A binder for this site has to cover a greasy patch bordered by charges. The target, a rubrerythrin diiron-binding domain-containing protein from Pontiella, presents helices on which aliphatic and aromatic side chains lie among acidic and basic ones. Burying the first kind without stranding the second away from water is the chemical problem.

The target sequence is: MDVIDQARDFHTRLAEYYGTLSAETDKVRVKILLDYLGEAEQRHEEALEVYEKQVSHDVTDTWLQFPPNIGVEDYLAPAELTHEMDAEAVLREVLRLDERLSELYREVVKRAHSKRIKEVFTNLLETNEKEMRNLARDFGHMHDW

The starting design is a 73-residue minibinder: DNETLVRIQKALIRLAASLIEEVRASENPSEATIRELQSLIQLLEDAIASGDPDRQRQAIETAFRALERIVAQ

Computed backbone of the complex, before any changes:
């Protein structure tokens, strides 16, 4: 499984995790935030699918792992998200997770030998950083809504 | 970002639609609750169509408060 396939699987699992947590919480604002986040993870997976189809199947960094040295469970562990948290707490932890996702993308870019892989993950990094700024701005006042 | 506001409104629409189905499946469906949820969906759809971020934020606030009250019942 190459690094693009691994990244697609990571984002699929993360989207499923946010969806499960959304179903478990009784807080409407948290449900909406988690639904939004699950869809954002699906967009990352879909972008990777597009990039994978554009690759001619002859060049991949099959030795490279995504995420480097961790799984989705280890990625999530520091946040300690629970269905009982309020929206402000969930937002704070998710912004921390998104910073880590940017670091994982940077690690892939740094370690990849393929220009194509570097380009794919550089584009995802830029997208994630834009989405993180939008998330902080647009959800930062959710309790006031 | 207008794109984020639209995504939030679409998520609220999905939740409202899900609650309509839940109310319809209950033993004593409240027509008043169904009509209120339908009005929220229309409010959000109109706000999306307007393209006006201030109107969209107002619709989101209205929908969050109404949905929280309905869910708490």

All structures and binding effects described here come from computation, with none measured in an experiment. The binder meets the target mainly through helices 1 and 3, and each candidate is made from, and compared with, the best design so far.

The first candidate is D1Q/E68D. The binder's Asp1, in a loop, hydrogen-bonds to target Asn134 and sits near the like charge of Asp138, while Glu68 on helix 3 touches target Val28 and pairs with Arg29. Predicted binding is about unchanged, and the mutations are dropped. Gln1 finds no lasting partner, and Asp68 keeps the salt bridge, which suggests that the lost contacts matter little.

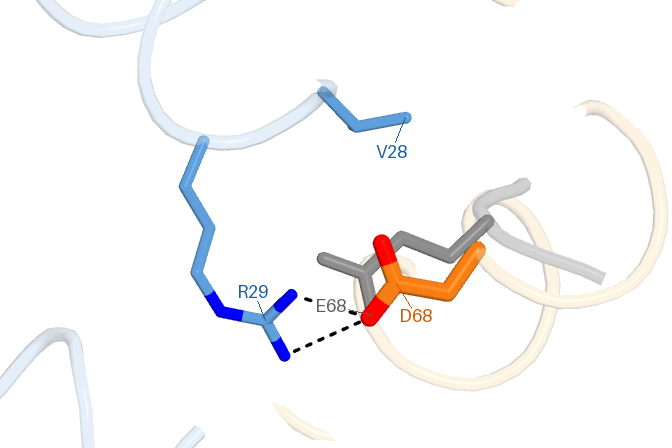
E68D beside target Val28 and Arg29, with the old side chain in gray, the new one in orange and target residues in blue. In every panel, a dashed line is a polar contact in that particular model; some don't hold up in repeat predictions, and the text doesn't count them.

D1S replaces the same aspartate, between target Asn134 and Asp138, with a small neutral residue. It comes out level in the prediction and is not kept. Ser1 makes a backbone hydrogen bond with Asp138, apparently an even trade.

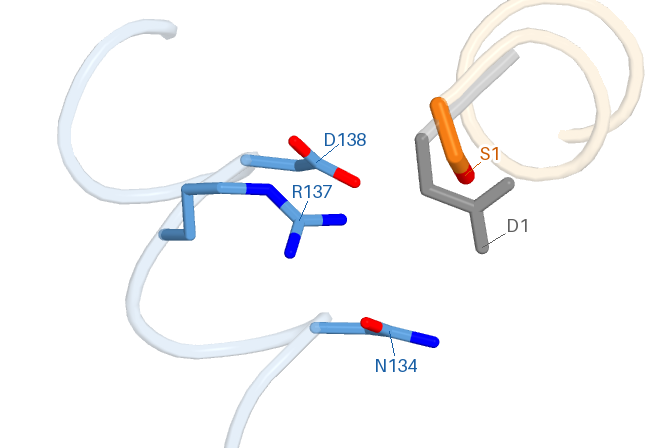
D1S with target Asn134, Arg137 and Asp138.

T4R/I8V changes helix 1, where Thr4 touches target Tyr36 and hydrogen-bonds to Asp138, and Ile8 rests against target Phe139 and Trp145. The pair is predicted to weaken binding greatly. Arg4 gains a salt bridge to Asp138 but approaches the target's positive Arg137, Val8 no longer reaches Trp145, and Asp1 loses its hydrogen bond. Repulsion, thinner packing or both could be responsible.

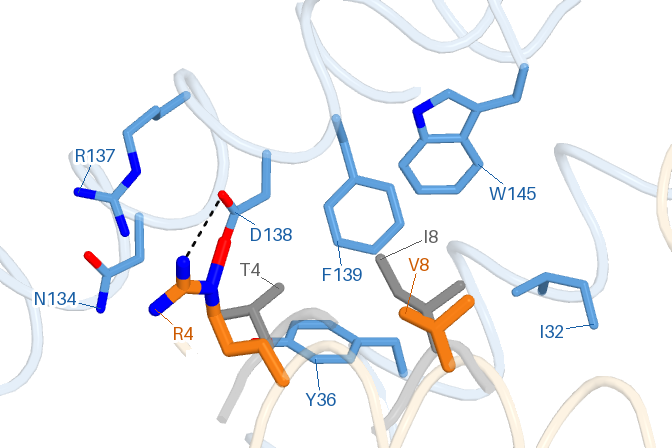
T4R/I8V among target residues including Tyr36, Arg137, Asp138, Phe139 and Trp145.

Q58E puts a charge on a helix 3 glutamine that has no stable contact with the target. The prediction hardly moves, so the starting design stays. Glu58 is likewise unengaged, probably too distant to matter.

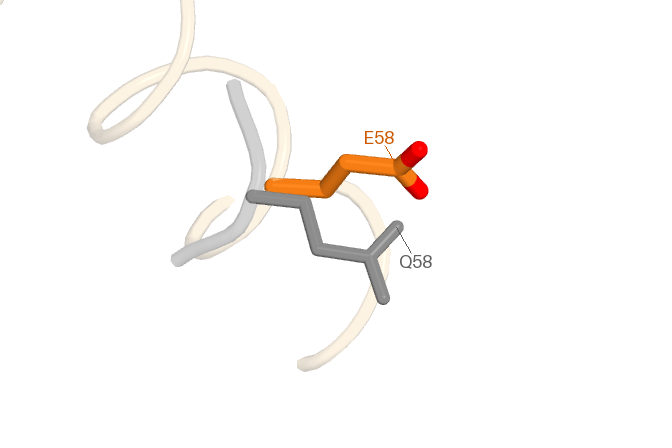
Q58E, with no target residue near enough to draw.

R69E reverses the charge at another helix 3 position without a target partner. This candidate is predicted to bind about as well and is set aside. The glutamate also makes no steady contact, which would explain the indifference.

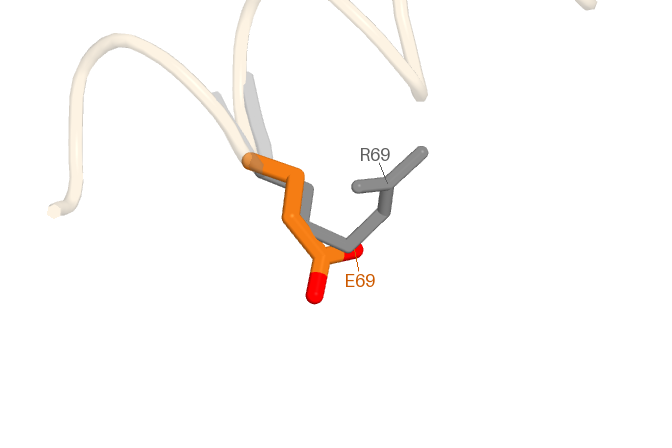
R69E, with no target residue in drawing range.

F64W enlarges a helix 3 ring that nestles among target Val28, Arg29, Ile32 and Trp145. It comes out far behind in the prediction. The complex no longer has a reliably modelled arrangement, so there are no new contacts to interpret. A plausible inference is that the space fits phenylalanine too closely to admit a fused double ring.

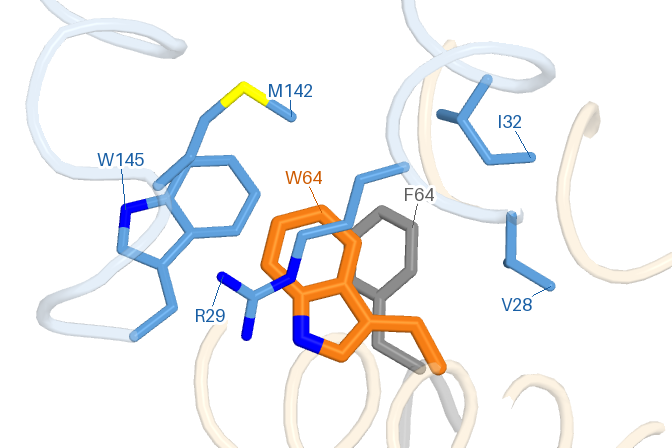
F64W with target Val28, Arg29, Ile32, Met142 and Trp145.

I60L/E61I alters neighbors on helix 3 that both lean on target Trp145. The result is predicted to bind much more weakly. Leu60 only grazes the tryptophan, although Ile61 still meets it, and the binder's Ala11 and Arg14 lose touch with target Asp35. The new shapes may disturb how the whole binder sits, but neither mutation can be blamed alone.

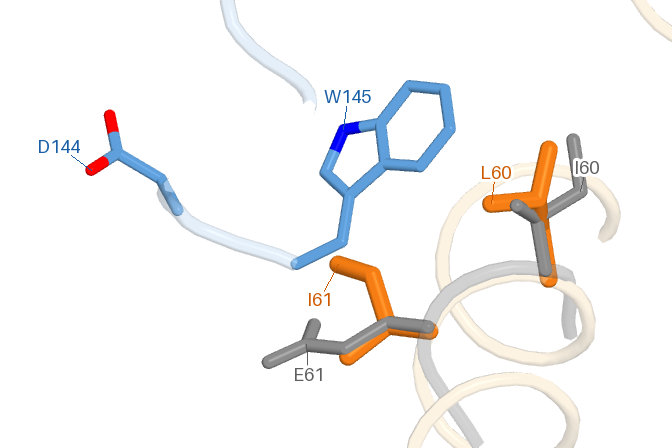
I60L/E61I next to target Asp144 and Trp145.

E61Y changes only the glutamate lying against target Trp145. This candidate falls behind in the prediction. Tyr61 touches the same tryptophan, so the contacts do not explain the loss; extra bulk is one possibility.

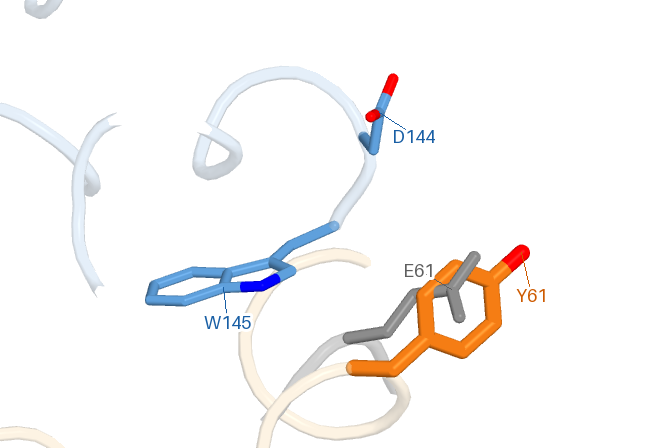
E61Y next to target Asp144 and Trp145.

D1S/L15Y combines the earlier serine mutation near target Asn134 with a change to Leu15 on helix 1, which contacts target Val28, Lys31 and Ile32. It is predicted to strengthen binding and becomes the best design so far. Tyr15 keeps the leucine's partners, Ser1 again makes its backbone hydrogen bond with Asp138, and Thr4 loses its own bond to that residue. Since D1S alone made little difference, tyrosine is the likelier contributor. A longer side chain with a polar tip may suit this border between greasy and charged surface.

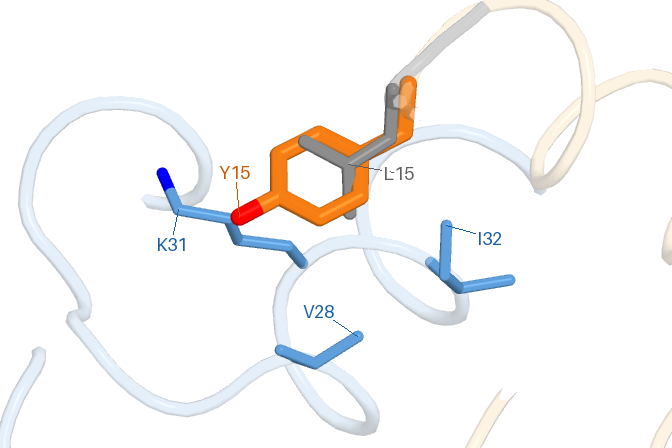
L15Y against target Val28, Lys31 and Ile32.

With Ser1 and Tyr15 carried forward, E61A trims the glutamate beside target Trp145 to a methyl group. Predicted binding holds steady, and the mutation is not adopted. Alanine still reaches the tryptophan, suggesting that neither length nor charge is needed here.

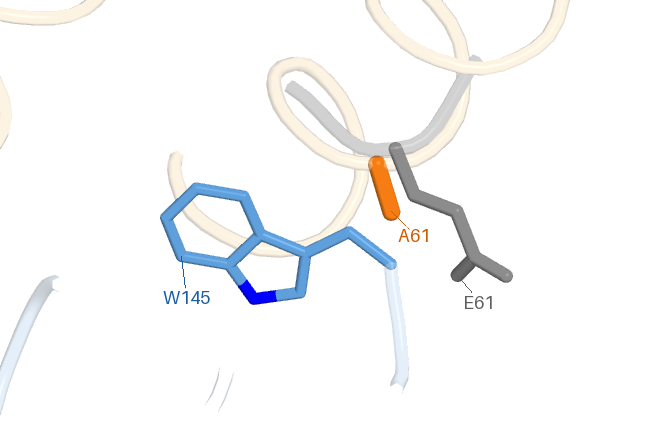
E61A beside target Trp145.

A11L enlarges a helix 1 alanine that sits against target Ile32 and Asp35. The candidate is predicted to bind more tightly and takes over as the best design so far. Leu11 keeps those partners and adds Tyr36, which the binder's Ile8 now touches too. Elsewhere, Ile60 moves from target Trp145 to Met142, Glu61 leaves Trp145, and Arg14 gives up its salt bridge to Asp35. Filling the space above Ile32 and Tyr36 with hydrocarbon seems to outweigh those losses.

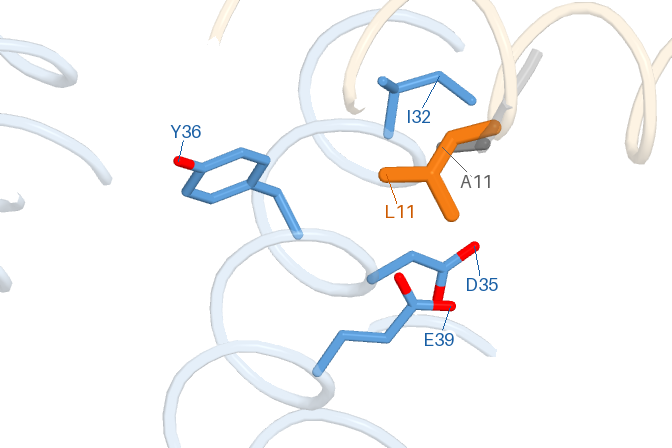
A11L with target Ile32, Asp35, Tyr36 and Glu39.

On this new background, P53D/R69E places acids at two helix 3 positions that lack regular target contacts. The prediction is essentially a tie, and neither is retained. The acids stay out of the interface, and a new salt bridge from the binder's Arg57 to target Asp138 brings no evident gain, perhaps because water competes for both charges.

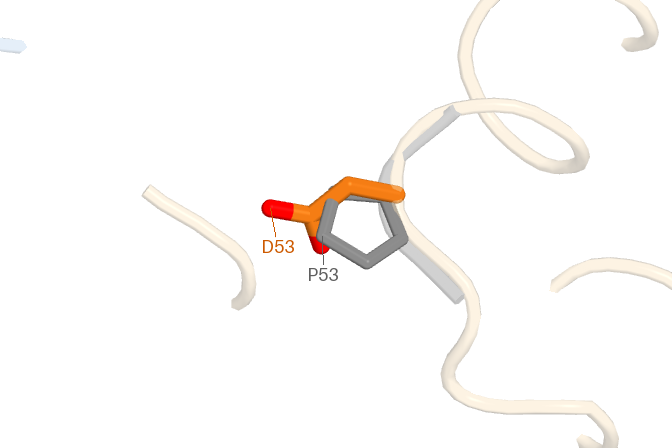
P53D, with no target residue close enough to show.

L67E/E68Q changes two helix 3 residues that cover target Val28, with Glu68 also pairing with Arg29. It finishes about even in the prediction and is left aside. Both new side chains still touch Val28, though the binder's Val71 no longer does. Gln68 hydrogen-bonds to the backbone of target Asp26 and Val28, which may make up for the missing salt bridge.

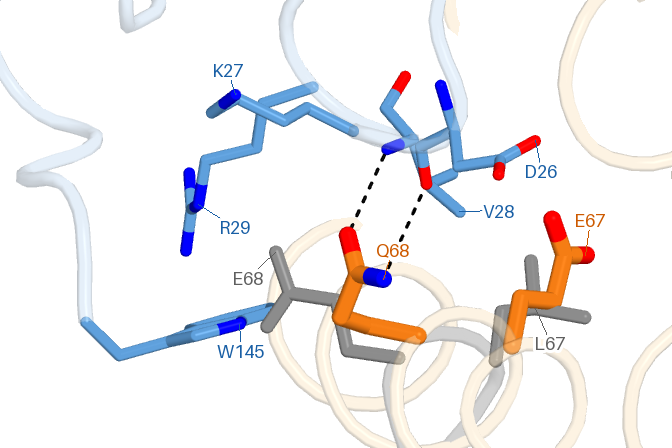
L67E/E68Q near target residues including Asp26, Val28 and Arg29.

L11I/I60K reshapes the leucine lying on target Ile32, Asp35 and Tyr36, and puts a charge in place of the isoleucine touching target Met142. The combination is predicted to weaken binding sharply. The binder shifts: Ile11 now meets target Asp138, Phe139 and Trp145, Lys60 hydrogen-bonds to the backbone of Asp144, and Thr4 loses its packing. Lysine may be unwelcome at a greasy contact, or isoleucine may fit poorly, but this candidate cannot separate the two.

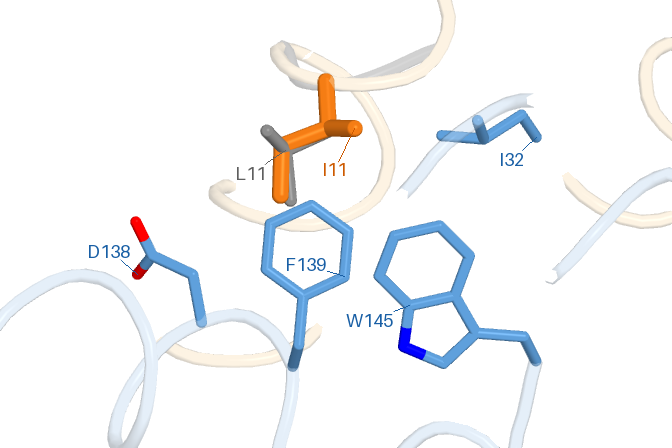
L11I with target Ile32, Asp138, Phe139 and Trp145, the old binder laid onto the new pose.

L11V shortens that same leucine over target Ile32, Asp35 and Tyr36. There is no clear change in predicted binding, so leucine stays. Val11 holds Ile32 and Tyr36 while releasing Asp35, and the binder's Arg7 gains a salt bridge to target Glu131. Reaching Tyr36, as leucine and valine do and alanine does not, may be what counts. Valine also branches next to the backbone, so that feature alone is unlikely to explain the isoleucine candidate.

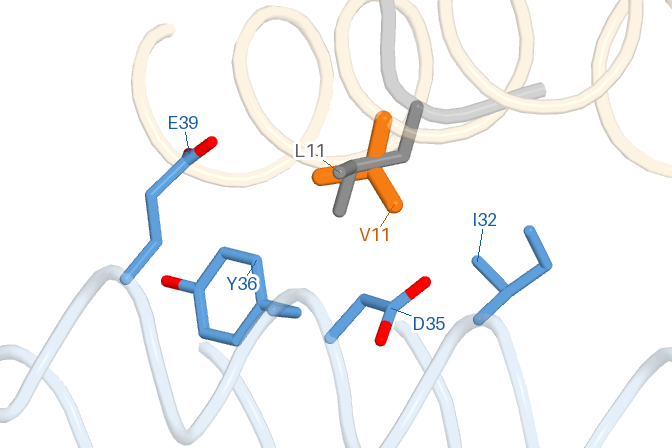
L11V with target Ile32, Asp35, Tyr36 and Glu39.

Y15R replaces the tyrosine, which now rests on target Val28 and Lys31. The two designs are predicted to bind similarly, and tyrosine is kept. Arg15 lies against Lys31 alone. An aromatic ring thus seems optional, and arginine shares tyrosine's pattern of a long body with a polar end.

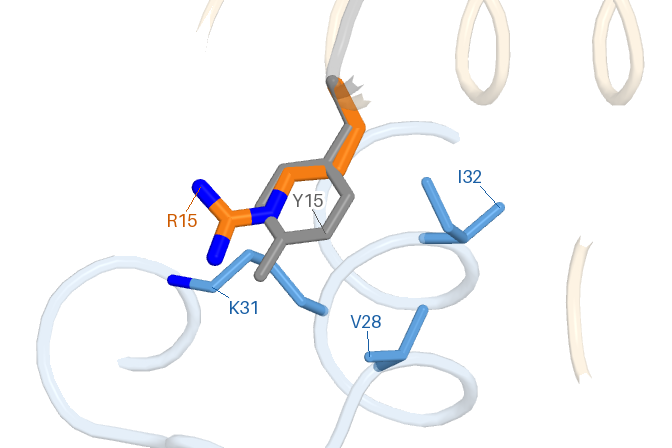
Y15R against target Val28, Lys31 and Ile32.

E61D/R65K makes charge-preserving swaps on helix 3, where Glu61 now has no steady partner and Arg65 just brushes target Arg29. The prediction shows little difference, and the pair is not carried forward. Asp61 contacts target Trp145, while Lys65 skims Arg29 and Trp145, contacts that are probably too peripheral to count for much.

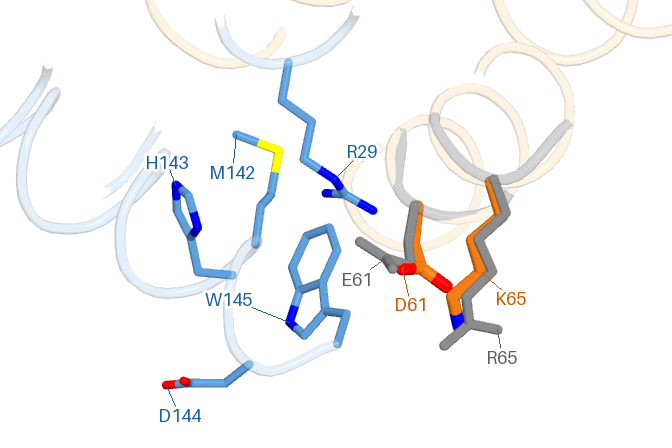
E61D/R65K near target residues including Arg29 and Trp145.

The best design overall carries D1S/A11L/L15Y: SNETLVRIQKLLIRYAASLIEEVRASENPSEATIRELQSLIQLLEDAIASGDPDRQRQAIETAFRALERIVAQ

It comes out far ahead of the starting design in the prediction, and its interface is modelled with confidence.

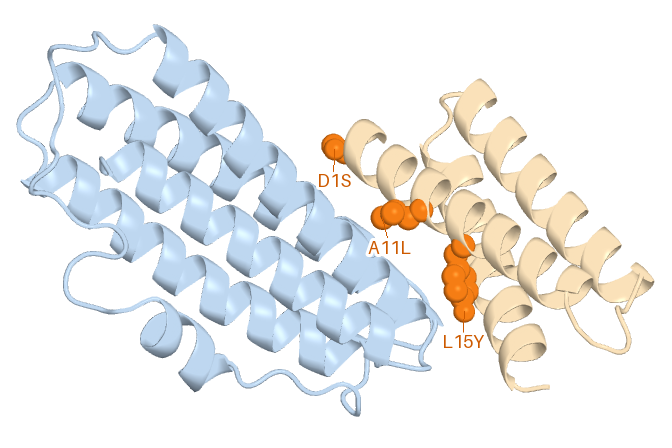
The final complex, with the target in pale blue, the binder in pale orange and the side chains changed by D1S/A11L/L15Y as orange spheres.

For this target, the predictions favor a closely fitted hydrophobic center. On binder helix 1, that means leucine or valine at position 11 to reach target Ile32 and Tyr36, supported by Ile8 against Tyr36 and Phe139, Leu12 against Ile32, and Thr4 against Tyr36 and Asp138. On helix 3, it means Phe64 over target Val28, Arg29 and Ile32, with Ile60 against Met142.

At the rim, the predictions favor a long, polar-tipped residue such as tyrosine or arginine at binder position 15, alongside target Lys31. The binder's Arg14 and Glu68 pair with target Glu39 and Arg29, although positions 67 and 68 tolerate other side chains, and added charges away from the interface bring little. The changes to avoid, judging by predicted binding, are tryptophan at 64, tyrosine at 61, and the combinations T4R/I8V, I60L/E61I and L11I/I60K, each of which disturbs the central packing.